Mutational analysis of a nanobody against a bacterial nitrate reductase

The target was a nitrate reductase from a Rhodospirillaceae bacterium, or possibly one domain of it. The site was largely helical, with contributions from loops. All structures and binding effects described here were computed, and however plausible, none was measured.

Target sequence: MFSNPKKQNADHTNRVKALVRDIWGIDEGVVIMVSELKCYEDGCPELETVVVLMDEGAQPKTIKINKCLSEIDVKTISSHCPA

Starting nanobody: QVQLQESGGGSVQAGGSLKLSCAASGRTSSIRAYGWFRQAPGQDREFVATIFKAGTTYYADSVKGRFTISRDNAKNTGYLQMNSLKPEDTAVYYCAASVRRGSINEDEFQYWGQGTQVTVSS

A model of the two together, with the target as the first chain:
Amino acid sequence: MFSNPKKQNADHTNRVKALVRDIWGIDEGVVIMVSELKCYEDGCPELETVVVLMDEGAQPKTIKINKCLSEIDVKTISSHCPA
Amino acid sequence: QVQLQESGGGSVQAGGSLKLSCAASGRTSSIRAYGWFRQAPGQDREFVATIFKAGTTYYADSVKGRFTISRDNAKNTGYLQMNSLKPEDTAVYYCAASVRRGSINEDEFQYWGQGTQVTVSS
Repeated sequence: MFSNPKKQNADHTNRVKALVRDIWGIDEGVVIMVSELKCYEDGCPELETVVVLMDEGAQPKTIKINKCLSEIDVKTISSHCPA
Repeated sequence: QVQLQESGGGSVQAGGSLKLSCAASGRTSSIRAYGWFRQAPGQDREFVATIFKAGTTYYADSVKGRFTISRDNAKNTGYLQMNSLKPEDTAVYYCAASVRRGSINEDEFQYWGQGTQVTVSS
């Protein structure tokens, strides 16, 4: 896959943040962080997306999604809504 | 606390178009998502489309590119524009609303309309 797709990752990061905010109903004051972990090892094709919700005065909530950033869609975000 | 009323159903020939409306009343400010589902005779009810409060949309594969879901938050109304209709789109169409977080699963929608018949003849 692309080794350094900075613009594409930034676009997908913003897309995923927007999906999370709309689908999970996250207040504007909550910071949403989205990170992707790449794996180059033979037999390890998986990329993971980590979503962190940071609300002032509360412990961060971390949600791991076993999909690369470009594969995240509405169905993915809907099925991972935190309790 | 929320009531939904569908309208706009009817009969059309294949290739035609219909626009369904879903008027919400009651505690409409709590609506996070409008959903459309459909049920043909002898089949389970199936997901068609959903639209979230800020405009995020999701469609079943069988309707992508032909159907467009929209909402007017000021009028508390959801819409489903159905183009290029096929006989297999014949079903009772149900509007649904979720007041919790958004969802595409039937069991995450708390309020349902009575349904409106759509019939597509070949």

Residues are numbered sequentially along each chain rather than by an antibody scheme. Initially, the binder's CDR2 loop lay against target Asp22, Ile23, Val74 and Lys75, while CDR3 reached target Ile23, Trp24, Lys75 and the C-terminus. Each round mutated the working design, meaning the best binder so far.

Round 1 tested R32L+T56I. Binder Arg32, in CDR1, grazed target Asp22 and Gly25, while Thr56, in CDR2, lay against Asp22 and hydrogen-bonded to it through both backbone and side chain. Engineered into the working design, the pair loosened predicted binding. Leu32 met target Gly25, and Ile56 reached target Leu19 but gave up the side-chain hydrogen bond. This round could not separate their effects.

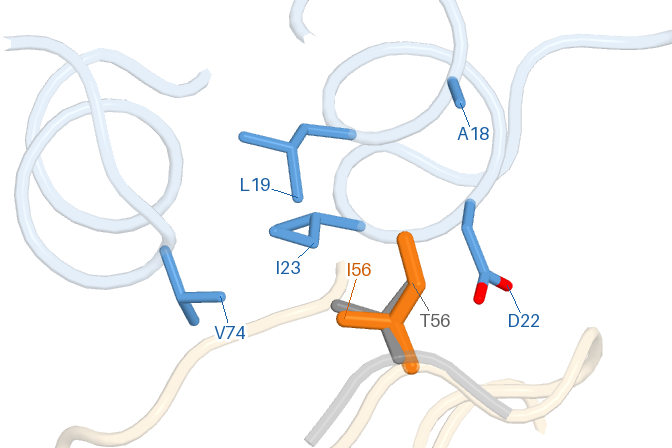
T56I near target Leu19, Asp22 and Ile23, with the old side chain gray, the new one orange and target residues blue. Throughout, dashed lines are the polar contacts of just the one model drawn; the description keeps to bonds found in a majority of the models.

Round 2, R32E+T56H, replaced the same two neighbours of target Asp22. Relative to the working design, it was predicted to bind far worse. No reliable binding geometry emerged, although charge repulsion from Glu32 or crowding by His56 could have disturbed the fit around the aspartate.

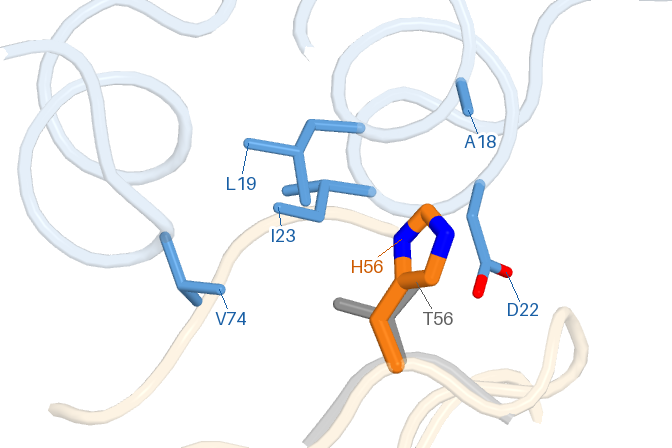
T56H, overlaid on the earlier design's pose, near target Leu19, Asp22 and Ile23.

Round 3, T56A+G102L, changed that threonine together with Gly102 in CDR3, whose backbone hydrogen-bonded to that of target Ile23. The computed effect on binding was strongly unfavorable. The binder could not be placed with confidence, leaving the cause unresolved.

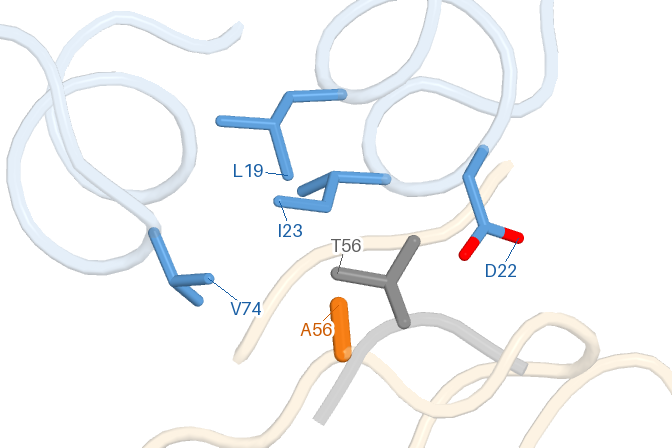
T56A beside target Leu19, Asp22, Ile23 and Val74.

In round 4, I104Y replaced a CDR3 isoleucine resting on target Lys75. It was modelled as an affinity-reducing change. Tyrosine kept that contact, but binder Arg101 lost its hydrogen bond to the backbone of target Pro82, suggesting that the larger ring shifted the loop.

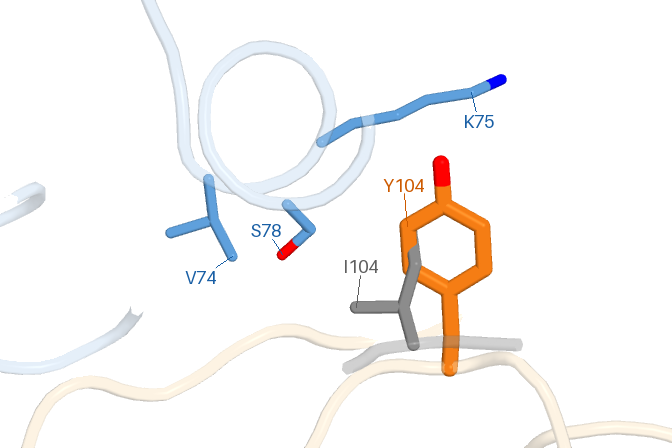
I104Y beside target Val74, Lys75 and Ser78.

Round 5 introduced A54L in CDR2, where alanine touched target Asp22 and formed a backbone hydrogen bond to it. With this mutation, predicted affinity rose, and it was carried forward. Leucine made the same contacts, so the gain had no obvious source, though a larger nonpolar side chain may have covered the surface more fully.

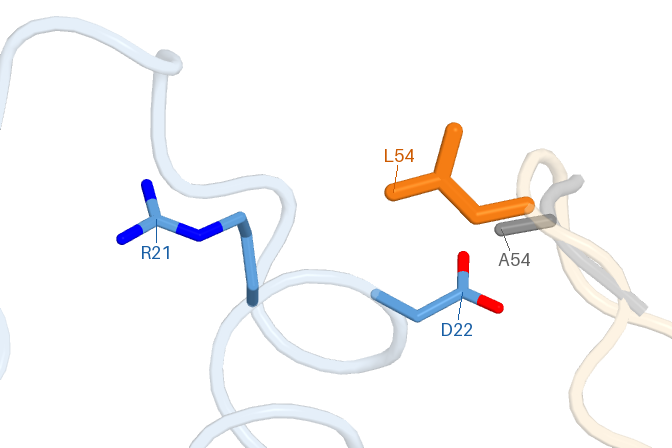
A54L beside target Arg21 and Asp22.

Round 6 tested R101P+N105E in CDR3. Arg101 lay against target Trp24 and Cys81 and hydrogen-bonded to the backbones of Pro82 and Ala83, whereas binder Asn105 had no persistent partner. Given both mutations, the binder was expected to bind better, and both were kept. Pro101 retained only the Trp24 contact, and Glu105 made no lasting one. The contacts did not explain the gain; proline may have stiffened the loop, or the reduced positive charge may have suited nearby target lysines.

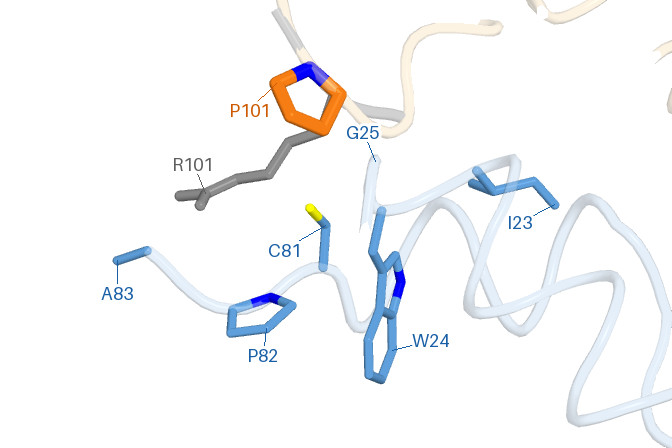
R101P beside target Trp24, Cys81, Pro82 and Ala83.

Round 7, Y58M+G102R, altered the CDR2 tyrosine covering target Val74 and Lys75 and the glycine bonded to target Ile23. Together, the mutations greatly weakened modelled binding. Met58 kept both partners, but Arg102 traded the backbone bond for contact with target Cys81, and binder Pro101 and Ile104 lost their packing. Arginine may have been too large for the space, although its effect was not isolated.

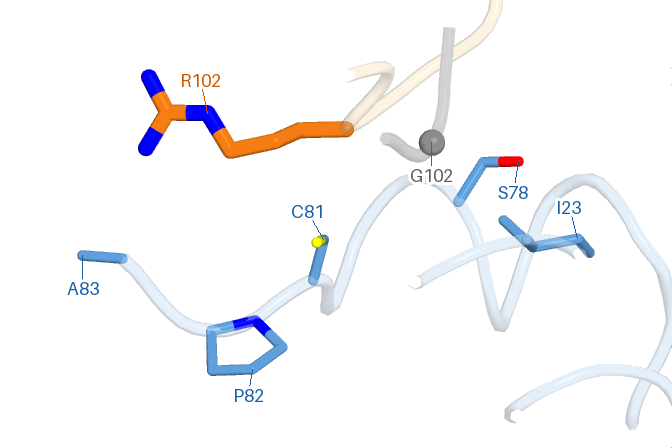
G102R beside target Ile23, Ser78 and Cys81.

Round 8 applied T56I alone to the threonine that bonded to target Asp22 and now also touched Ile23. The variant was predicted to bind about as well as the working design and was not adopted. Ile56 lost the side-chain hydrogen bond but reached target Leu19, while binder Phe52 gained contact with target Asp22, so added packing plausibly compensated. This cast suspicion on R32L in round 1, albeit in a different background.

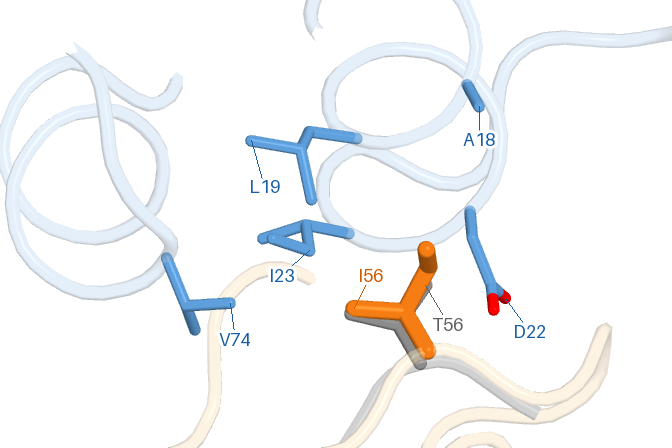
T56I beside target Leu19, Asp22 and Ile23.

Round 9, G55Y+T56P, changed adjacent CDR2 residues whose backbones both hydrogen-bonded to target Asp22. The predicted effect was highly unfavorable, and no dependable complex was obtained. Proline lacks an amide hydrogen, and tyrosine disfavors some turns open to glycine, so either could have disrupted the loop.

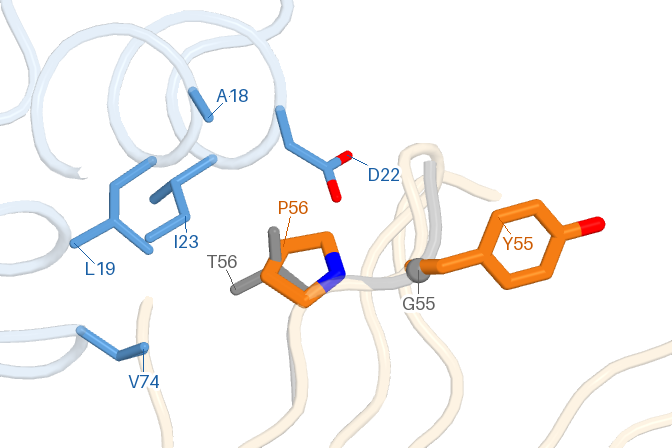
G55Y+T56P, overlaid on the earlier design's pose, near target Leu19, Asp22 and Ile23.

Round 10 made G55P+T56S at the same two partners of target Asp22. This was computed to be a sharply affinity-reducing change. Ser56 preserved threonine's hydrogen bonding, but Pro55 only brushed the aspartate. The lost backbone bond at position 55 was therefore the likelier cause.

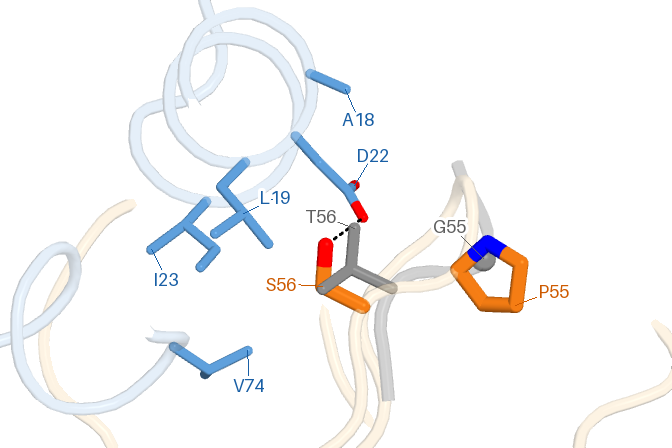
G55P+T56S beside target Leu19, Asp22 and Ile23.

In round 11, K53R replaced a CDR2 lysine whose backbone bonded to target Asp22. Predicted affinity held roughly steady, and the working design kept lysine. Arginine made the same bond, consistent with an interaction that depended on the main chain.

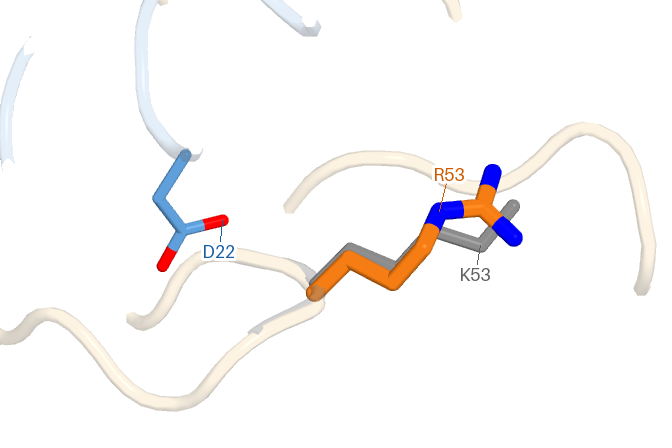
K53R beside target Asp22.

Round 12, T56I+Y58K, changed the threonine on target Asp22 and Ile23 and the tyrosine on target Val74 and Lys75. With these mutations, the binder was expected to bind much worse. Ile56 behaved as in round 8, while Lys58 touched Val74 alone. Since T56I by itself was about neutral, Y58K was implicated, probably because it removed an aromatic surface and put positive charge near Lys75.

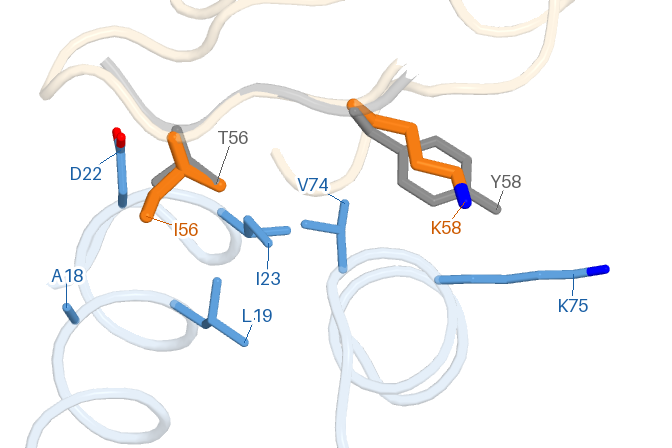
T56I+Y58K beside target Asp22, Ile23, Val74 and Lys75.

Round 13 tested R32E+Y58I. Binder Arg32 by now hydrogen-bonded to the backbone of target Asp22, and Tyr58 still covered target Val74 and Lys75. The pair loosened predicted binding severely. Glu32 lost the bond, and although Ile58 kept both partners, binder Ile104 parted from target Lys75. An acid near Asp22, the missing ring, or both could have been responsible.

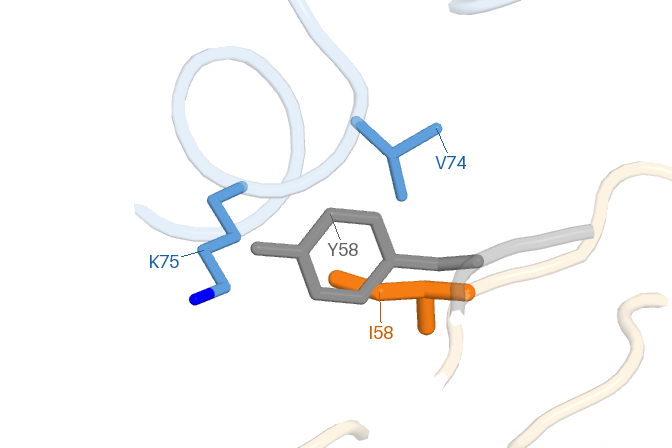
Y58I beside target Val74 and Lys75.

Round 14 introduced G102A+S103A in CDR3, where glycine made only its backbone bond to target Ile23 and serine had no stable contact. The variant was predicted to bind better than the working design and replaced it. Ala102 kept that bond, added a backbone bond to target Ser78, and nestled against Ser78 and Cys81. Binder Glu105 also formed a salt bridge with target Lys75. A methyl group at 102 seemed to fill a small space, although Ala103, still without a partner, may have helped indirectly.

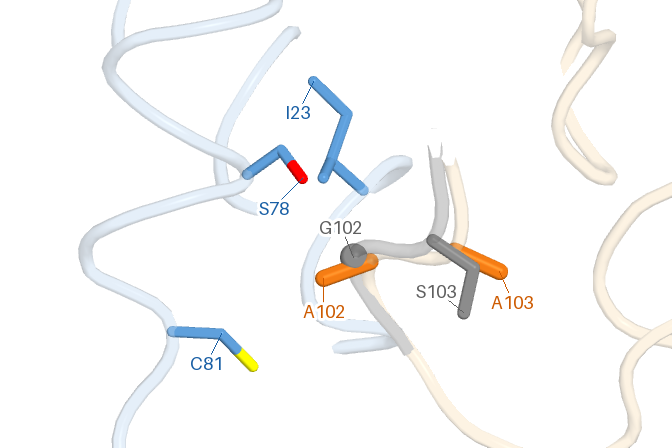
G102A+S103A beside target Ile23, Ser78 and Cys81.

In round 15, A102N replaced the new alanine seated against target Ile23, Ser78 and Cys81. Its modelled effect on binding was unfavorable. Asparagine hydrogen-bonded to Ser78, but binder Pro101 and Ile104 lost contact with target Cys81 and Ser78, respectively, and the salt bridge disappeared. The larger side chain apparently made its bonds at its neighbours' expense.

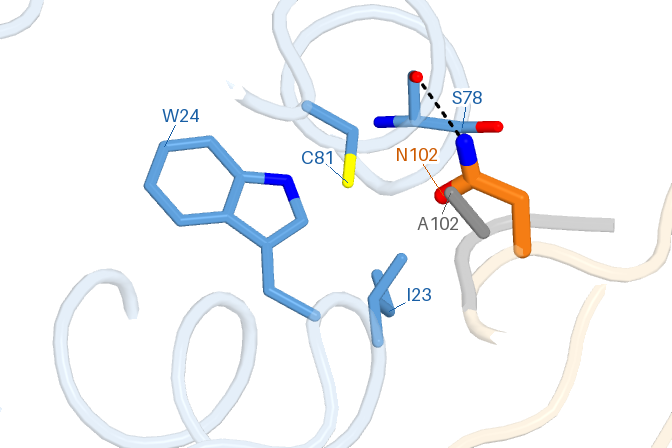
A102N beside target Ile23, Trp24, Ser78 and Cys81.

Round 16, K53P+T56Q, altered two CDR2 residues with backbone bonds to target Asp22. The change was predicted to reduce affinity greatly. Gln56 kept its backbone bond but not the side-chain one, Pro53 scarcely met the aspartate, and binder Ala102 lost its bonds to target Ile23 and Ser78. A disturbance in CDR2, plausibly from proline, appeared to spread to CDR3.

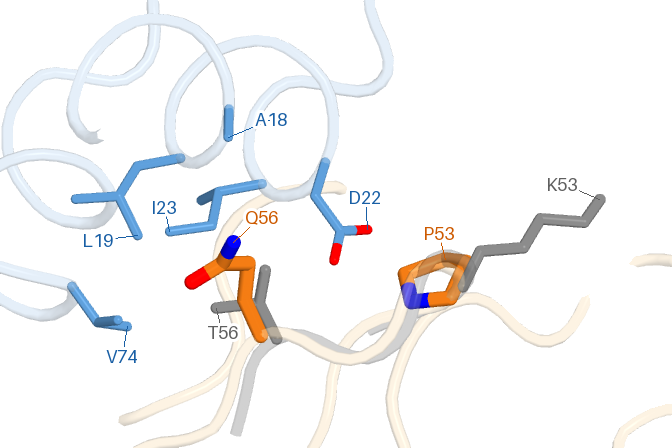
K53P+T56Q beside target Leu19, Asp22 and Ile23.

Round 17 made I104F, where isoleucine touched target Lys75 and Ser78. With the mutation introduced, computed affinity fell. Phenylalanine kept both contacts and reached target Val74, but binder Glu105 lost its salt bridge. As with tyrosine, an aromatic ring here seemed to unsettle other CDR3 interactions.

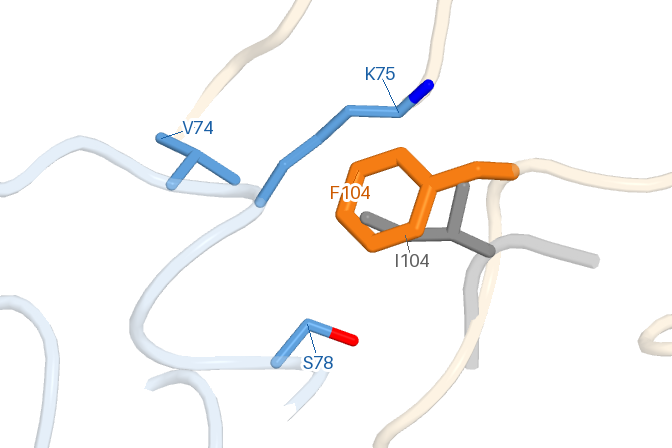
I104F beside target Val74, Lys75 and Ser78.

Round 18 tested F52M+G55N in CDR2. Phe52 rested on target Asp22 and Ile23, and the Gly55 backbone bonded to Asp22. So modified, the binder was expected to bind far worse. Met52 retained only Ile23, Asn55 lost the backbone bond, and binder Ala102 lost its bond to target Ser78. Losing either the ring or glycine's backbone freedom could have contributed.

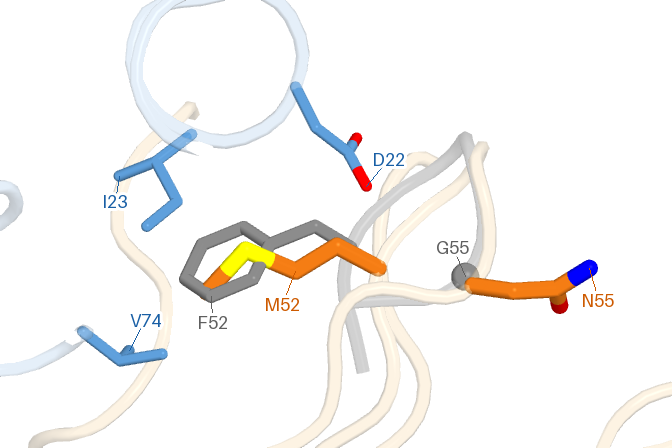
F52M+G55N beside target Asp22, Ile23 and Val74.

Round 19, Y58W+P101N, replaced the tyrosine on target Val74 and Lys75 and the proline on target Trp24 and Cys81. Built into the working design, the pair greatly loosened predicted binding. Both new residues kept those partners, and Trp58 added target Asp73, but binder Ala102 lost its hold on target Ile23 and Ser78. The bulkier ring or the loss of proline's rigidity may have repositioned CDR3.

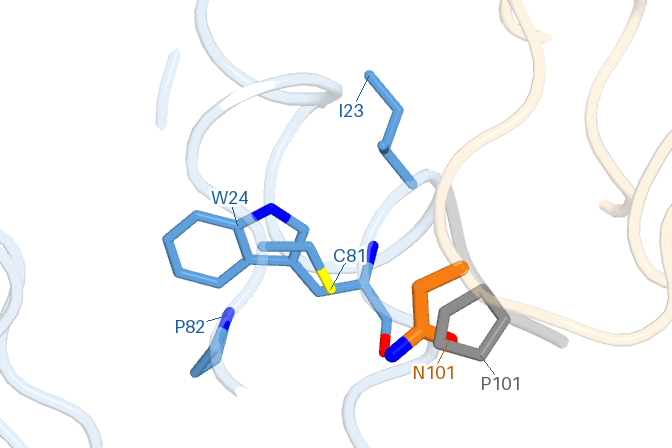
P101N beside target Ile23, Trp24, Cys81 and Pro82.

The best design overall was that of round 14, carrying A54L+R101P+G102A+S103A+N105E. Its interface was modelled with confidence, and it was predicted to bind far better than the starting nanobody.

Final sequence: QVQLQESGGGSVQAGGSLKLSCAASGRTSSIRAYGWFRQAPGQDREFVATIFKLGTTYYADSVKGRFTISRDNAKNTGYLQMNSLKPEDTAVYYCAASVRPAAIEEDEFQYWGQGTQVTVSS

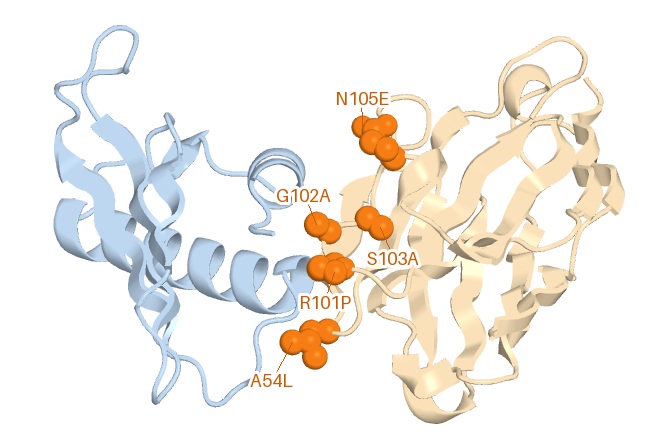
The whole final complex, with the target pale blue, the binder pale orange and side chains that differ from the start as orange spheres.

Taken together, the predictions favored a binder that held target Asp22 with the backbone of CDR2 positions 53 to 56. They preferred leucine to alanine at 54 and accepted lysine or arginine at 53 and threonine or isoleucine at 56. They also supported keeping binder Arg32, Phe52 and Gly55, with Tyr58 over target Val74 and Lys75, although these four were only changed alongside other mutations.

In CDR3, the predictions favored proline at 101 against target Trp24, a small alanine at 102 against target Ile23, Ser78 and Cys81, and an aliphatic isoleucine at 104 and acidic glutamate at 105 beside target Lys75. They argued against prolines in the CDR2 stretch that bonded to the aspartate, an acid at 32, lysine at 58, side chains of asparagine's size or more at 102, and aromatic rings at 104. A new contact seldom improved predicted binding when it displaced those of neighbouring residues.